The binder covered a mostly helical surface on an AAA family ATPase from Roseobacteraceae, where a patch of hydrophobic side chains lay within a rim of charged ones. Nothing was measured: every structure and outcome here came from computational prediction.

Target sequence: MKHMQRRFLIFGASAAGKTSLCEEVTRREPKLDYISASSVLHRLREDHPSTYSVDQAEMQIHLCVAIARVCDNRLEADFLIDGHLYMSKSSAAVPKAALQLLRPTMLLRVHASPALISKRRLALGRPRSSFQECVEDIKNEEHAGEALSKALQVPLETISPPLASSVEDILHRQPPQI

Starting minibinder, 65 residues: MTADELLKKILKNHDVDDDEKKVLKFLLKEVSKNEKFFEELAKIADKLSIKEIIELAAKYFKKIQ

The two are predicted to dock like this:
């Protein structure tokens, strides 16, 4: 039996609920493995501290290759990859050529209202917690996702509200190839 | 040949966008740490498209990791 690995890149504004959603979905779906881009990035910073002091784009390029390597080593699994497409500190999208090295097969945008994101960011003491900043962050991730979907010619779906059943419905529309 | 010299050669011979340039610059720097992989890449780069060069450089970088 030949399995064509699926790589679901799930993205959205910080505090939209991506992490909780990914954890619940991967708990329910035993053949779907969870990759937290922030966790991989943390490990890369520990292993390569001089590299990360220099350039946010270089960090994202290394991150994309590191995630791709994990996926390449587990061809029997599908992956749900939790990350961001926009680098707010640089006011720029992650380079599309770096995301192409990851070879996502589908993009999933998690949406929550700016008011809810603002409330969550305030409660967590996070930067960029004003309503307008949350609106901007949502727009930036959305535009980066649309551009990436077009460039890679892969489908893009919006998850709103962020329900595990909505993600599972999408996952089950693409049965294994035999 | 250095990573910068190979980058300049590739940029001269290919139409490379800003995102591709950033990725290529990083990958060539990292691959150059392995002399064998870098020489293999440099030998065949002029026969490859920009996408093929980036993919091959990424493959070598994964092996170094």
């Amino acid at each position: 039996m030949k399995h064509m690995q699926r790589r679901f890149l799930i993205f959205g504004a910080s505090a939209a609920g991506k992490t909780s959603l990914c954890e619940e979905v991967t708990r329910r779906e035993p053949k779907l493995d969870y990759i937290s881009a922030s966790s991989v990035l943390h490990r890369l910073r520990e292993d390569h501290p001089s590299t990360y002091s220099v350039d946010q784009a270089e960090m994202q390029i290394h991150l994309c290759v590191a995630i791709a390597r994990v996926c390449d080593n587990r061809l029997e699994a599908d992956f749900l990859i939790d990350g961001h497409l926009y680098m707010s500190k640089s006011s720029a999208a992650v380079p599309k050529a770096a995301l192409q090295l990851l070879r996502p097969t589908m993009l999933l945008r998690v949406h929550a209202s700016p008011a809810l994101i603002s409330k969550r960011r305030l409660a967590l003491g996070r930067p960029r917690s004003s309503f307008q900043e949350c609106v901007e962050d949502i727009k930036n991730e959305e535009h980066a996702g649309e551009a990436l979907s077009k460039a890679l010619q892969v489908p893009l779906e919006t998850i709103s509200p962020p329900l595990a059943s909505s993600v599972e419905d999408i996952l089950h529309r693409q049965p294994p190839q035999i | 040949m250095t990573a910068d010299e190979l980058l300049k050669k590739i940029l001269k011979n290919h139409d490379v966008d800003d995102d591709e340039k950033k990725v290529l610059k990083f990958l060539l720097k990292e691959v150059s740490k392995n002399e064998k992989f870098f020489e293999e890449l440099a030998k065949i780069a002029d026969k490859l498209s920009i996408k093929e060069i980036i993919e091959l450089a990424a493959k070598y970088f994964k092996k170094i990791q």

The binder's second helix lay against target E58, I61, H62 and the stretch from P95 to A98. Its fourth helix and tail covered target H62, V65, R69, D72 and L101. Each variant was built on the best design so far, called the reference, and judged against it. Below, edited residues are always the binder's, and the partners they touch are the target's.

The first variant combined L27Y, I54Y, A58K and K62G. L27 had grazed V65 and L101, I54 and A58 had rested on L101, and K62 had touched V65 and R69 while forming a salt bridge with D72. Following these edits, the binder was predicted to bind far less tightly. It could not be placed reliably; crowding around target L101 and removal of the K62 side chain were both plausible causes.

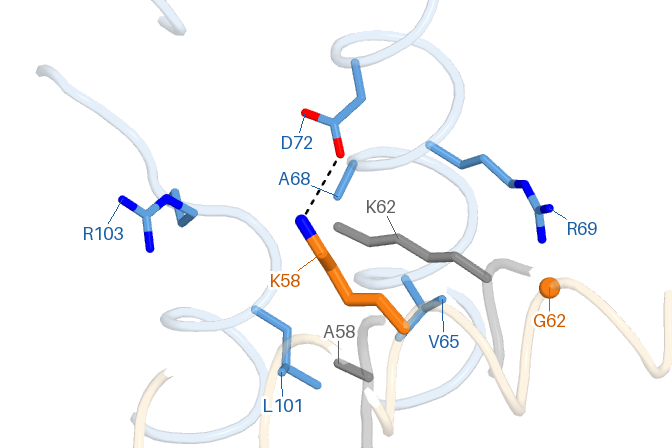
A58K and K62G near target V65, R69, D72 and L101, with old side chains gray, new ones orange and target residues blue. Each close-up shows one of several predicted models, with close polar atoms joined by dashes; the text counts only contacts that most of the models share.

Next came K51H, E55D, A58M and F61T. K51 and E55 had brushed Q100 and L101 respectively, A58 had sat on L101, and F61 had covered H62 and V65. Modelled target engagement was greatly reduced. D55 paired with R103 and M58 reached V65, but T61 lost the ring's packing and binder D19 lost its bonds to K96, suggesting that the binder had shifted.

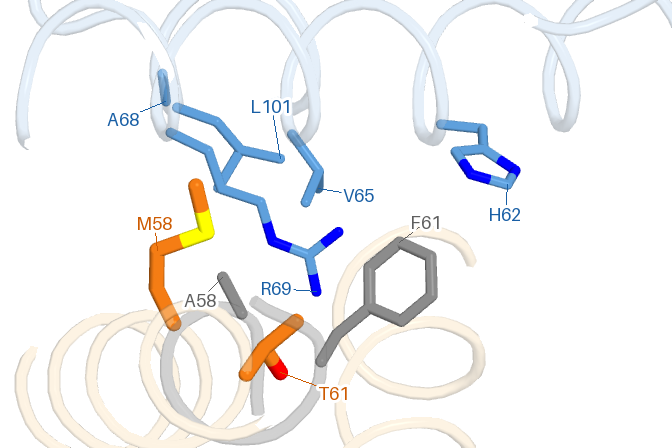
A58M and F61T beside target H62, V65, R69 and L101.

Another variant carried E20L, V23A, K29R and F61Y. E20 had skimmed A97, V23 had nestled among I61, A97 and A98, K29 had paired with E58, and F61 had lain on H62 and V65. Predicted affinity decreased sharply. No dependable complex emerged; shrinking V23 may have left a hydrophobic gap, but that edit was not isolated.

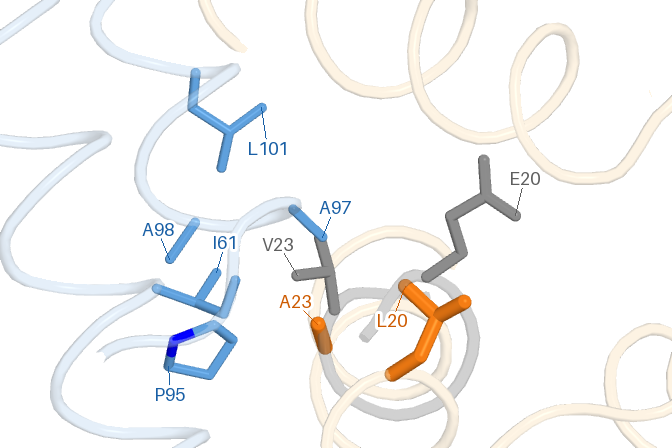
V23A and E20L near target I61, A97 and A98.

E20Q, K47N, L56K and K62Q were made together. K47 and L56 had no lasting partners, E20 had lightly touched A97, and K62 had engaged V65, R69 and D72. The computed effect on binding was roughly neutral. Q62 kept its packing but lost the salt bridge and a backbone hydrogen bond to R69, while Q20 settled against A97, perhaps compensating.

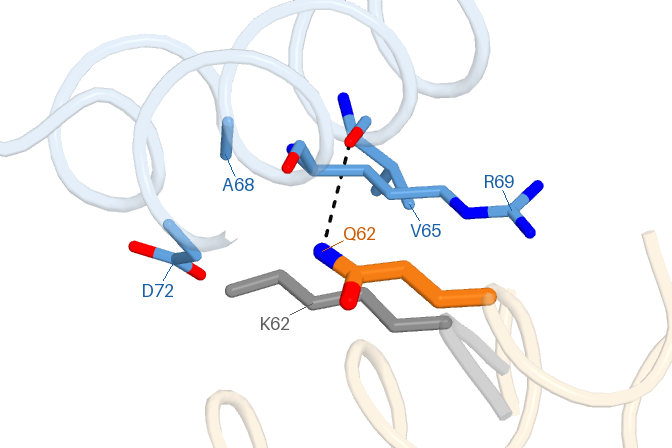
K62Q beside target V65, R69 and D72.

I53T changed a fourth-helix residue that made no stable contact with the target. In its presence, modelled binding appeared unaffected. Threonine also stayed clear of the interface, which probably explained the tolerance.

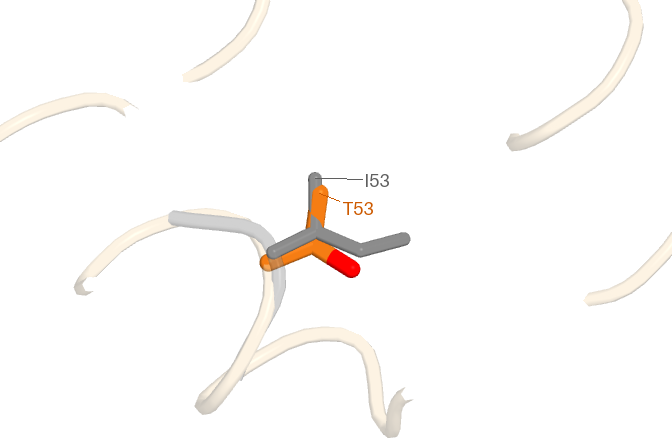
I53T, with no target residue close enough to draw.

K62Q was then tried alone, replacing the lysine that lay along V65 and R69 and paired with D72. Predicted binding deteriorated. Glutamine kept the packing and hydrogen-bonded to D72, but the backbone bond to R69 disappeared. Losing that bond and the charge pair probably carried a cost, although the earlier combination suggested that other edits could offset it.

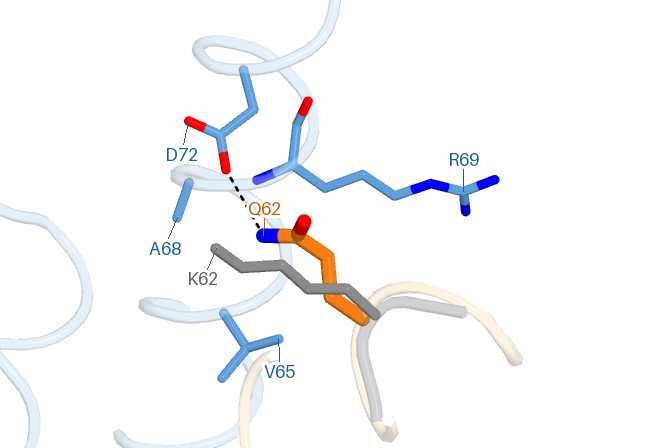
K62Q with target V65, A68, R69 and D72.

Q65R altered the binder's terminal residue, which had hydrogen-bonded to H62 and leaned on R69. After this edit, the binder was expected to bind less tightly. Arginine kept a backbone hydrogen bond to R69 but turned to H48, apparently a poor exchange for the H62 bond and the R69 packing.

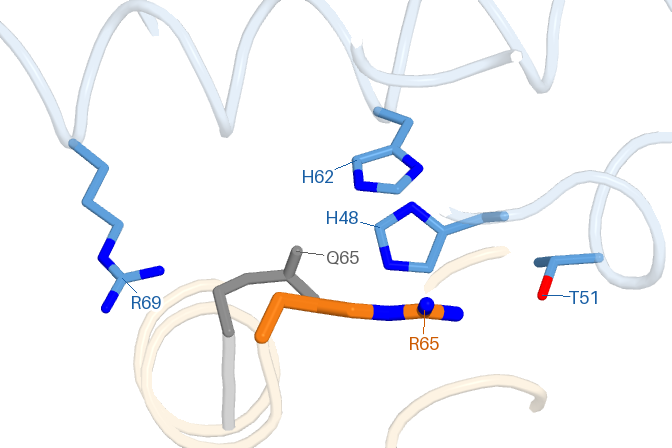
Q65R among target H48, H62 and R69.

A58I replaced the alanine resting on L101. Computed engagement fell far below that of the reference. The model found no trustworthy arrangement, possibly because a branched side chain could not fit where a methyl group had let the helices approach closely.

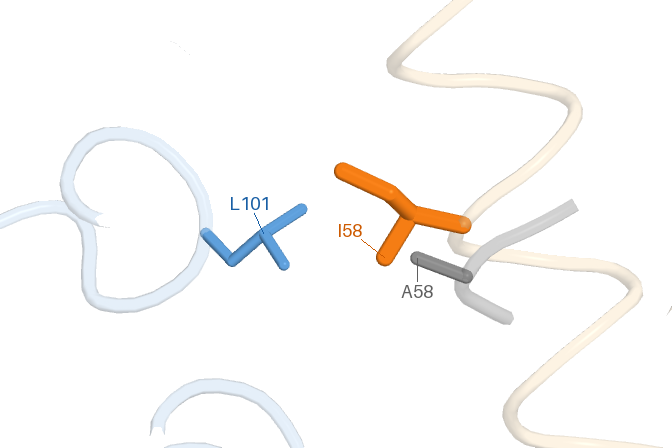
A58I opposite target L101.

K29V, K51R, F61Y and Q65H followed. K29 had paired with E58, K51 had grazed Q100, F61 had covered H62 and V65, and Q65 had bonded to H62 and R69. Predicted affinity dropped steeply. R51 gripped Q100 and Y61 hydrogen-bonded to H62, but the E58 salt bridge vanished, H65 left H62, and binder I54 left L101. The losses presumably outweighed the gains.

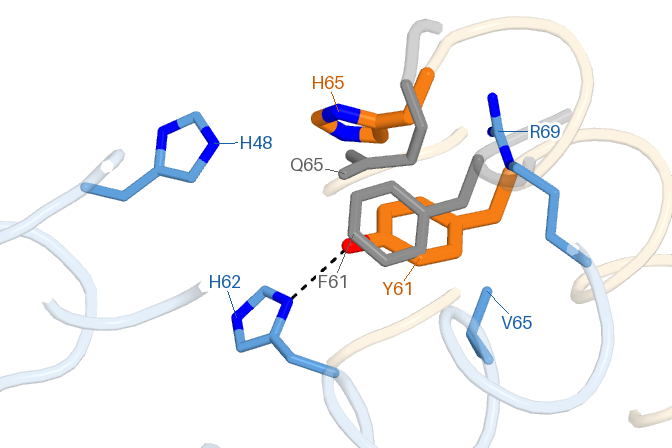
F61Y and Q65H near target H62, V65 and R69.

D19W replaced an aspartate that touched P95 and held K96 through both a salt bridge and a hydrogen bond to its backbone. The modelled effect on binding was a large reduction. The binder's position became uncertain, so the bulky indole probably did not suit this polar site at the start of a target helix.

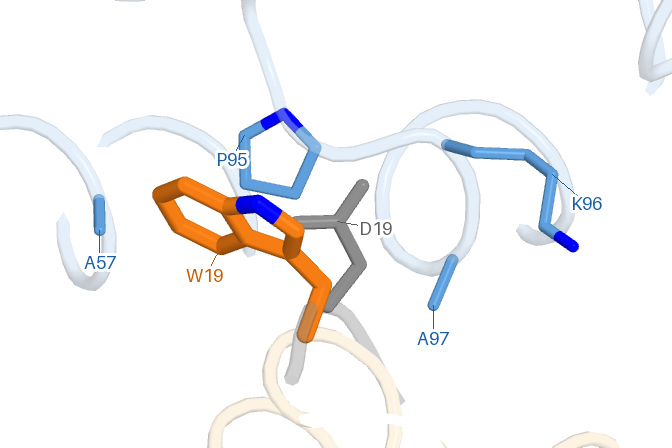
D19W beside target P95, K96 and A97.

Q65L exchanged the terminal glutamine, with its contacts to H62 and R69, for leucine. With this edit, predicted binding appeared enhanced, and the variant became the reference. Leucine lay against H62 and R69 and kept the backbone bond to R69. Nonpolar contact with the histidine ring seemed to serve better than a hydrogen bond, for which water competes.

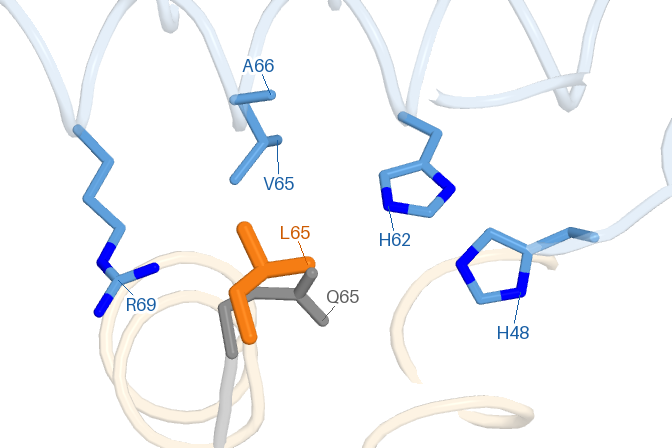
Q65L among target H62, V65, A66 and R69.

D19E, E55Q, F61L and K62Y were added to this reference. D19 had held P95 and K96, E55 had brushed L101, F61 had covered H62 and V65, and K62 had spanned V65, R69 and D72. Computed binding deteriorated greatly. E19 kept the aspartate's contacts, L61 touched only V65, and Y62 hydrogen-bonded to D72. Binder K29, I54 and L65 let go of E58, L101 and R69 respectively, perhaps because the edits together displaced the helices.

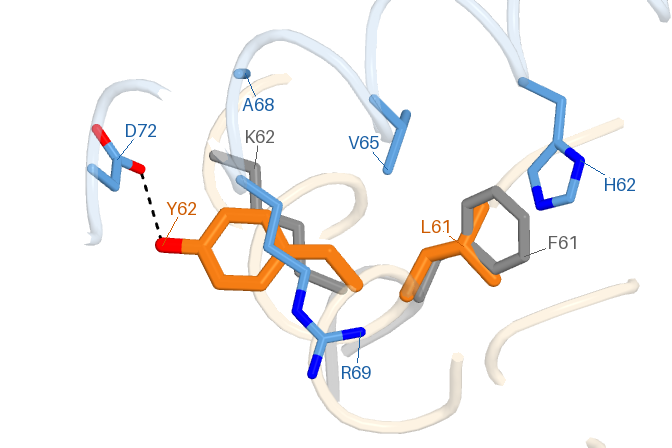
K62Y and F61L against target H62, V65, R69 and D72.

The next variant combined E20Q, K22F, F26Y and I54L. E20 had skimmed A97, K22 had grazed I61 and P95, F26 had lain across E58, I61 and H62, and I54 had rested on L101. Following these edits, the binder was predicted to bind less tightly. F22 spread over A57, E58, I61 and P95, but Y26 traded packing against H62 for a hydrogen bond, and L54 nearly lost L101. New contact at the edge may not have repaid looser central packing.

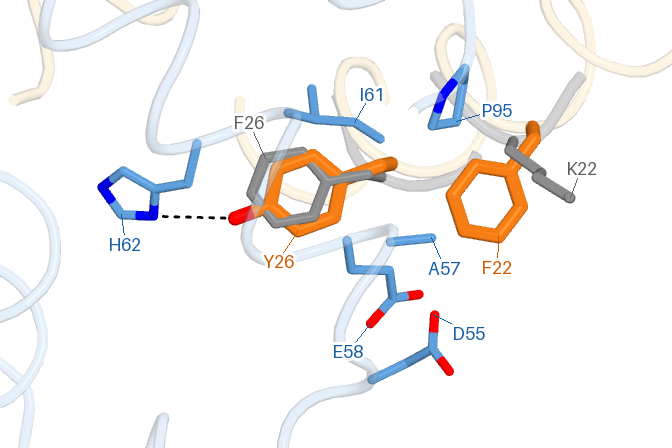
F26Y and K22F near target E58, I61, H62 and P95.

F26W, K51L, E55L and K62R came together. F26 had covered E58, I61 and H62, K51 and E55 had lightly touched Q100 and L101, and K62 had met V65, R69 and D72. Modelled engagement was severely reduced. With no reliable complex to inspect, the cause stayed open, although tryptophan may have been too large for its site.

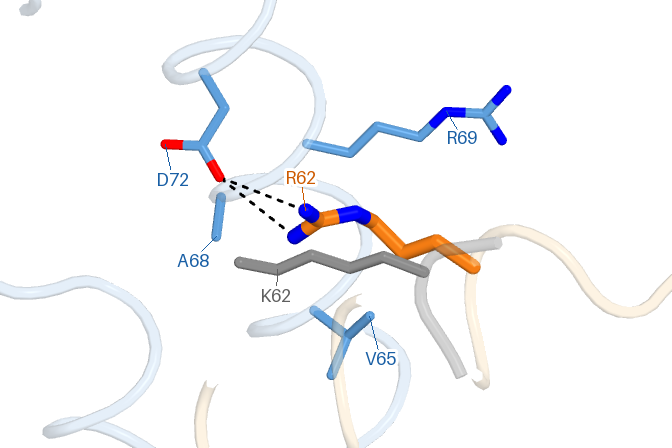
K62R beside target V65, R69 and D72.

A58N put an amide in place of the methyl group facing L101. Predicted affinity decreased greatly. Asparagine still touched L101, but binder I54 lost that contact and binder K62 came off R69. As with isoleucine, extra bulk here probably pushed the fourth helix away.

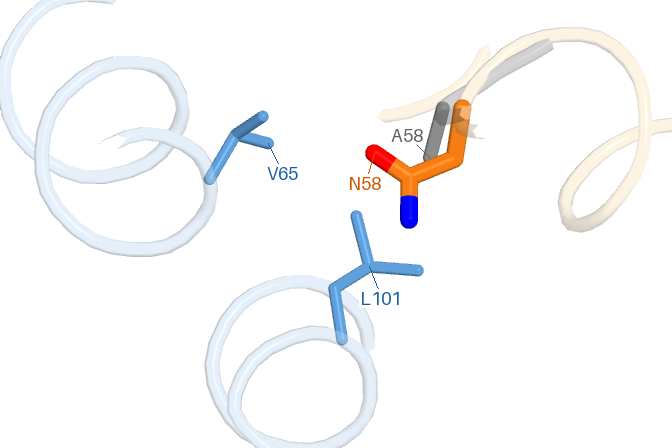
A58N near target V65 and L101.

L28V, F61L, K62Q and L65M formed another variant. L28 had no lasting partner, F61 had covered H62 and V65, K62 had engaged V65, R69 and D72, and L65 had lain on H62 and R69. The computed effect on binding was an improvement, making this the reference. V28 stayed off the interface, L61 kept V65, and M65 lay against H62 and A66. Q62 touched R69 and hydrogen-bonded to D72, while binder K59 took over the salt bridge. That handover may have offset the lost lysine, but no single edit could be credited.

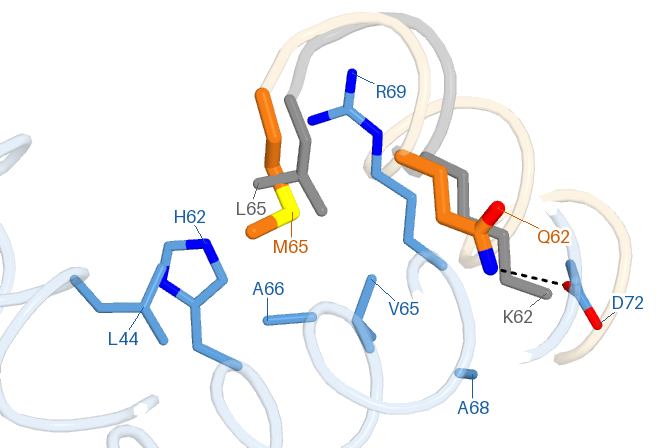
L65M and K62Q among target H62, A66, R69 and D72.

D19S shortened the residue that touched P95 and paired with K96. In its presence, predicted binding appeared essentially unaffected, and the reference stood. Serine lost the salt bridge but kept P95 and hydrogen-bonded to the backbone of K96 and A97, suggesting that a compact polar group could do without the charge.

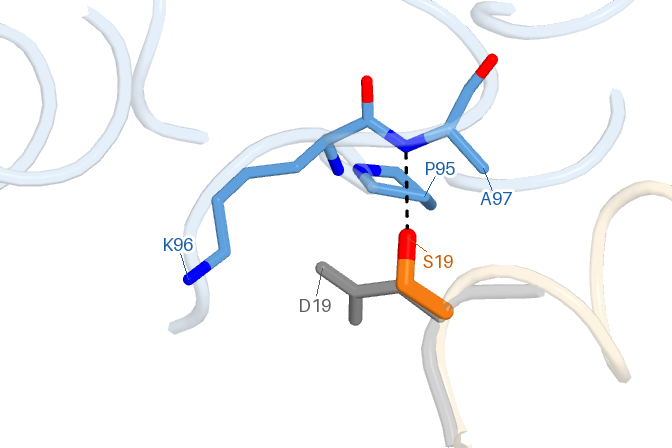
D19S beside target P95, K96 and A97.

The best design overall carried L28V, F61L, K62Q and Q65M, the last reached through leucine. It was predicted to bind far better than the start, with a confidently modelled interface.

Final sequence: MTADELLKKILKNHDVDDDEKKVLKFLVKEVSKNEKFFEELAKIADKLSIKEIIELAAKYLQKIM

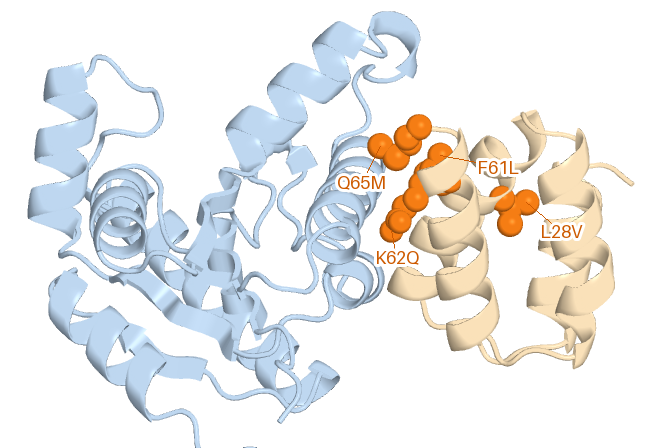
The final complex, with the target pale blue, the binder pale orange and side chains that differ from the start as orange spheres.

Against this target, the predictions favored close nonpolar packing bordered by polar contacts. On the second helix, binder V23 and F26 covered the patch around target I61, K29 paired with target E58, and position 19 suited a small hydrogen-bonding residue, aspartate or serine, at the backbone of target K96. On the fourth helix and tail, they favored alanine at 58 against target L101, a hydrophobic residue at 61 on target V65, and leucine or methionine at 65 on target H62, with a lysine at 59 or 62 pairing with target D72. They disfavored every larger residue tried at binder position 58, tryptophan at 19 and arginine at 65. Replacing binder V23 or F26 also looked risky, although those edits were only tried in combinations.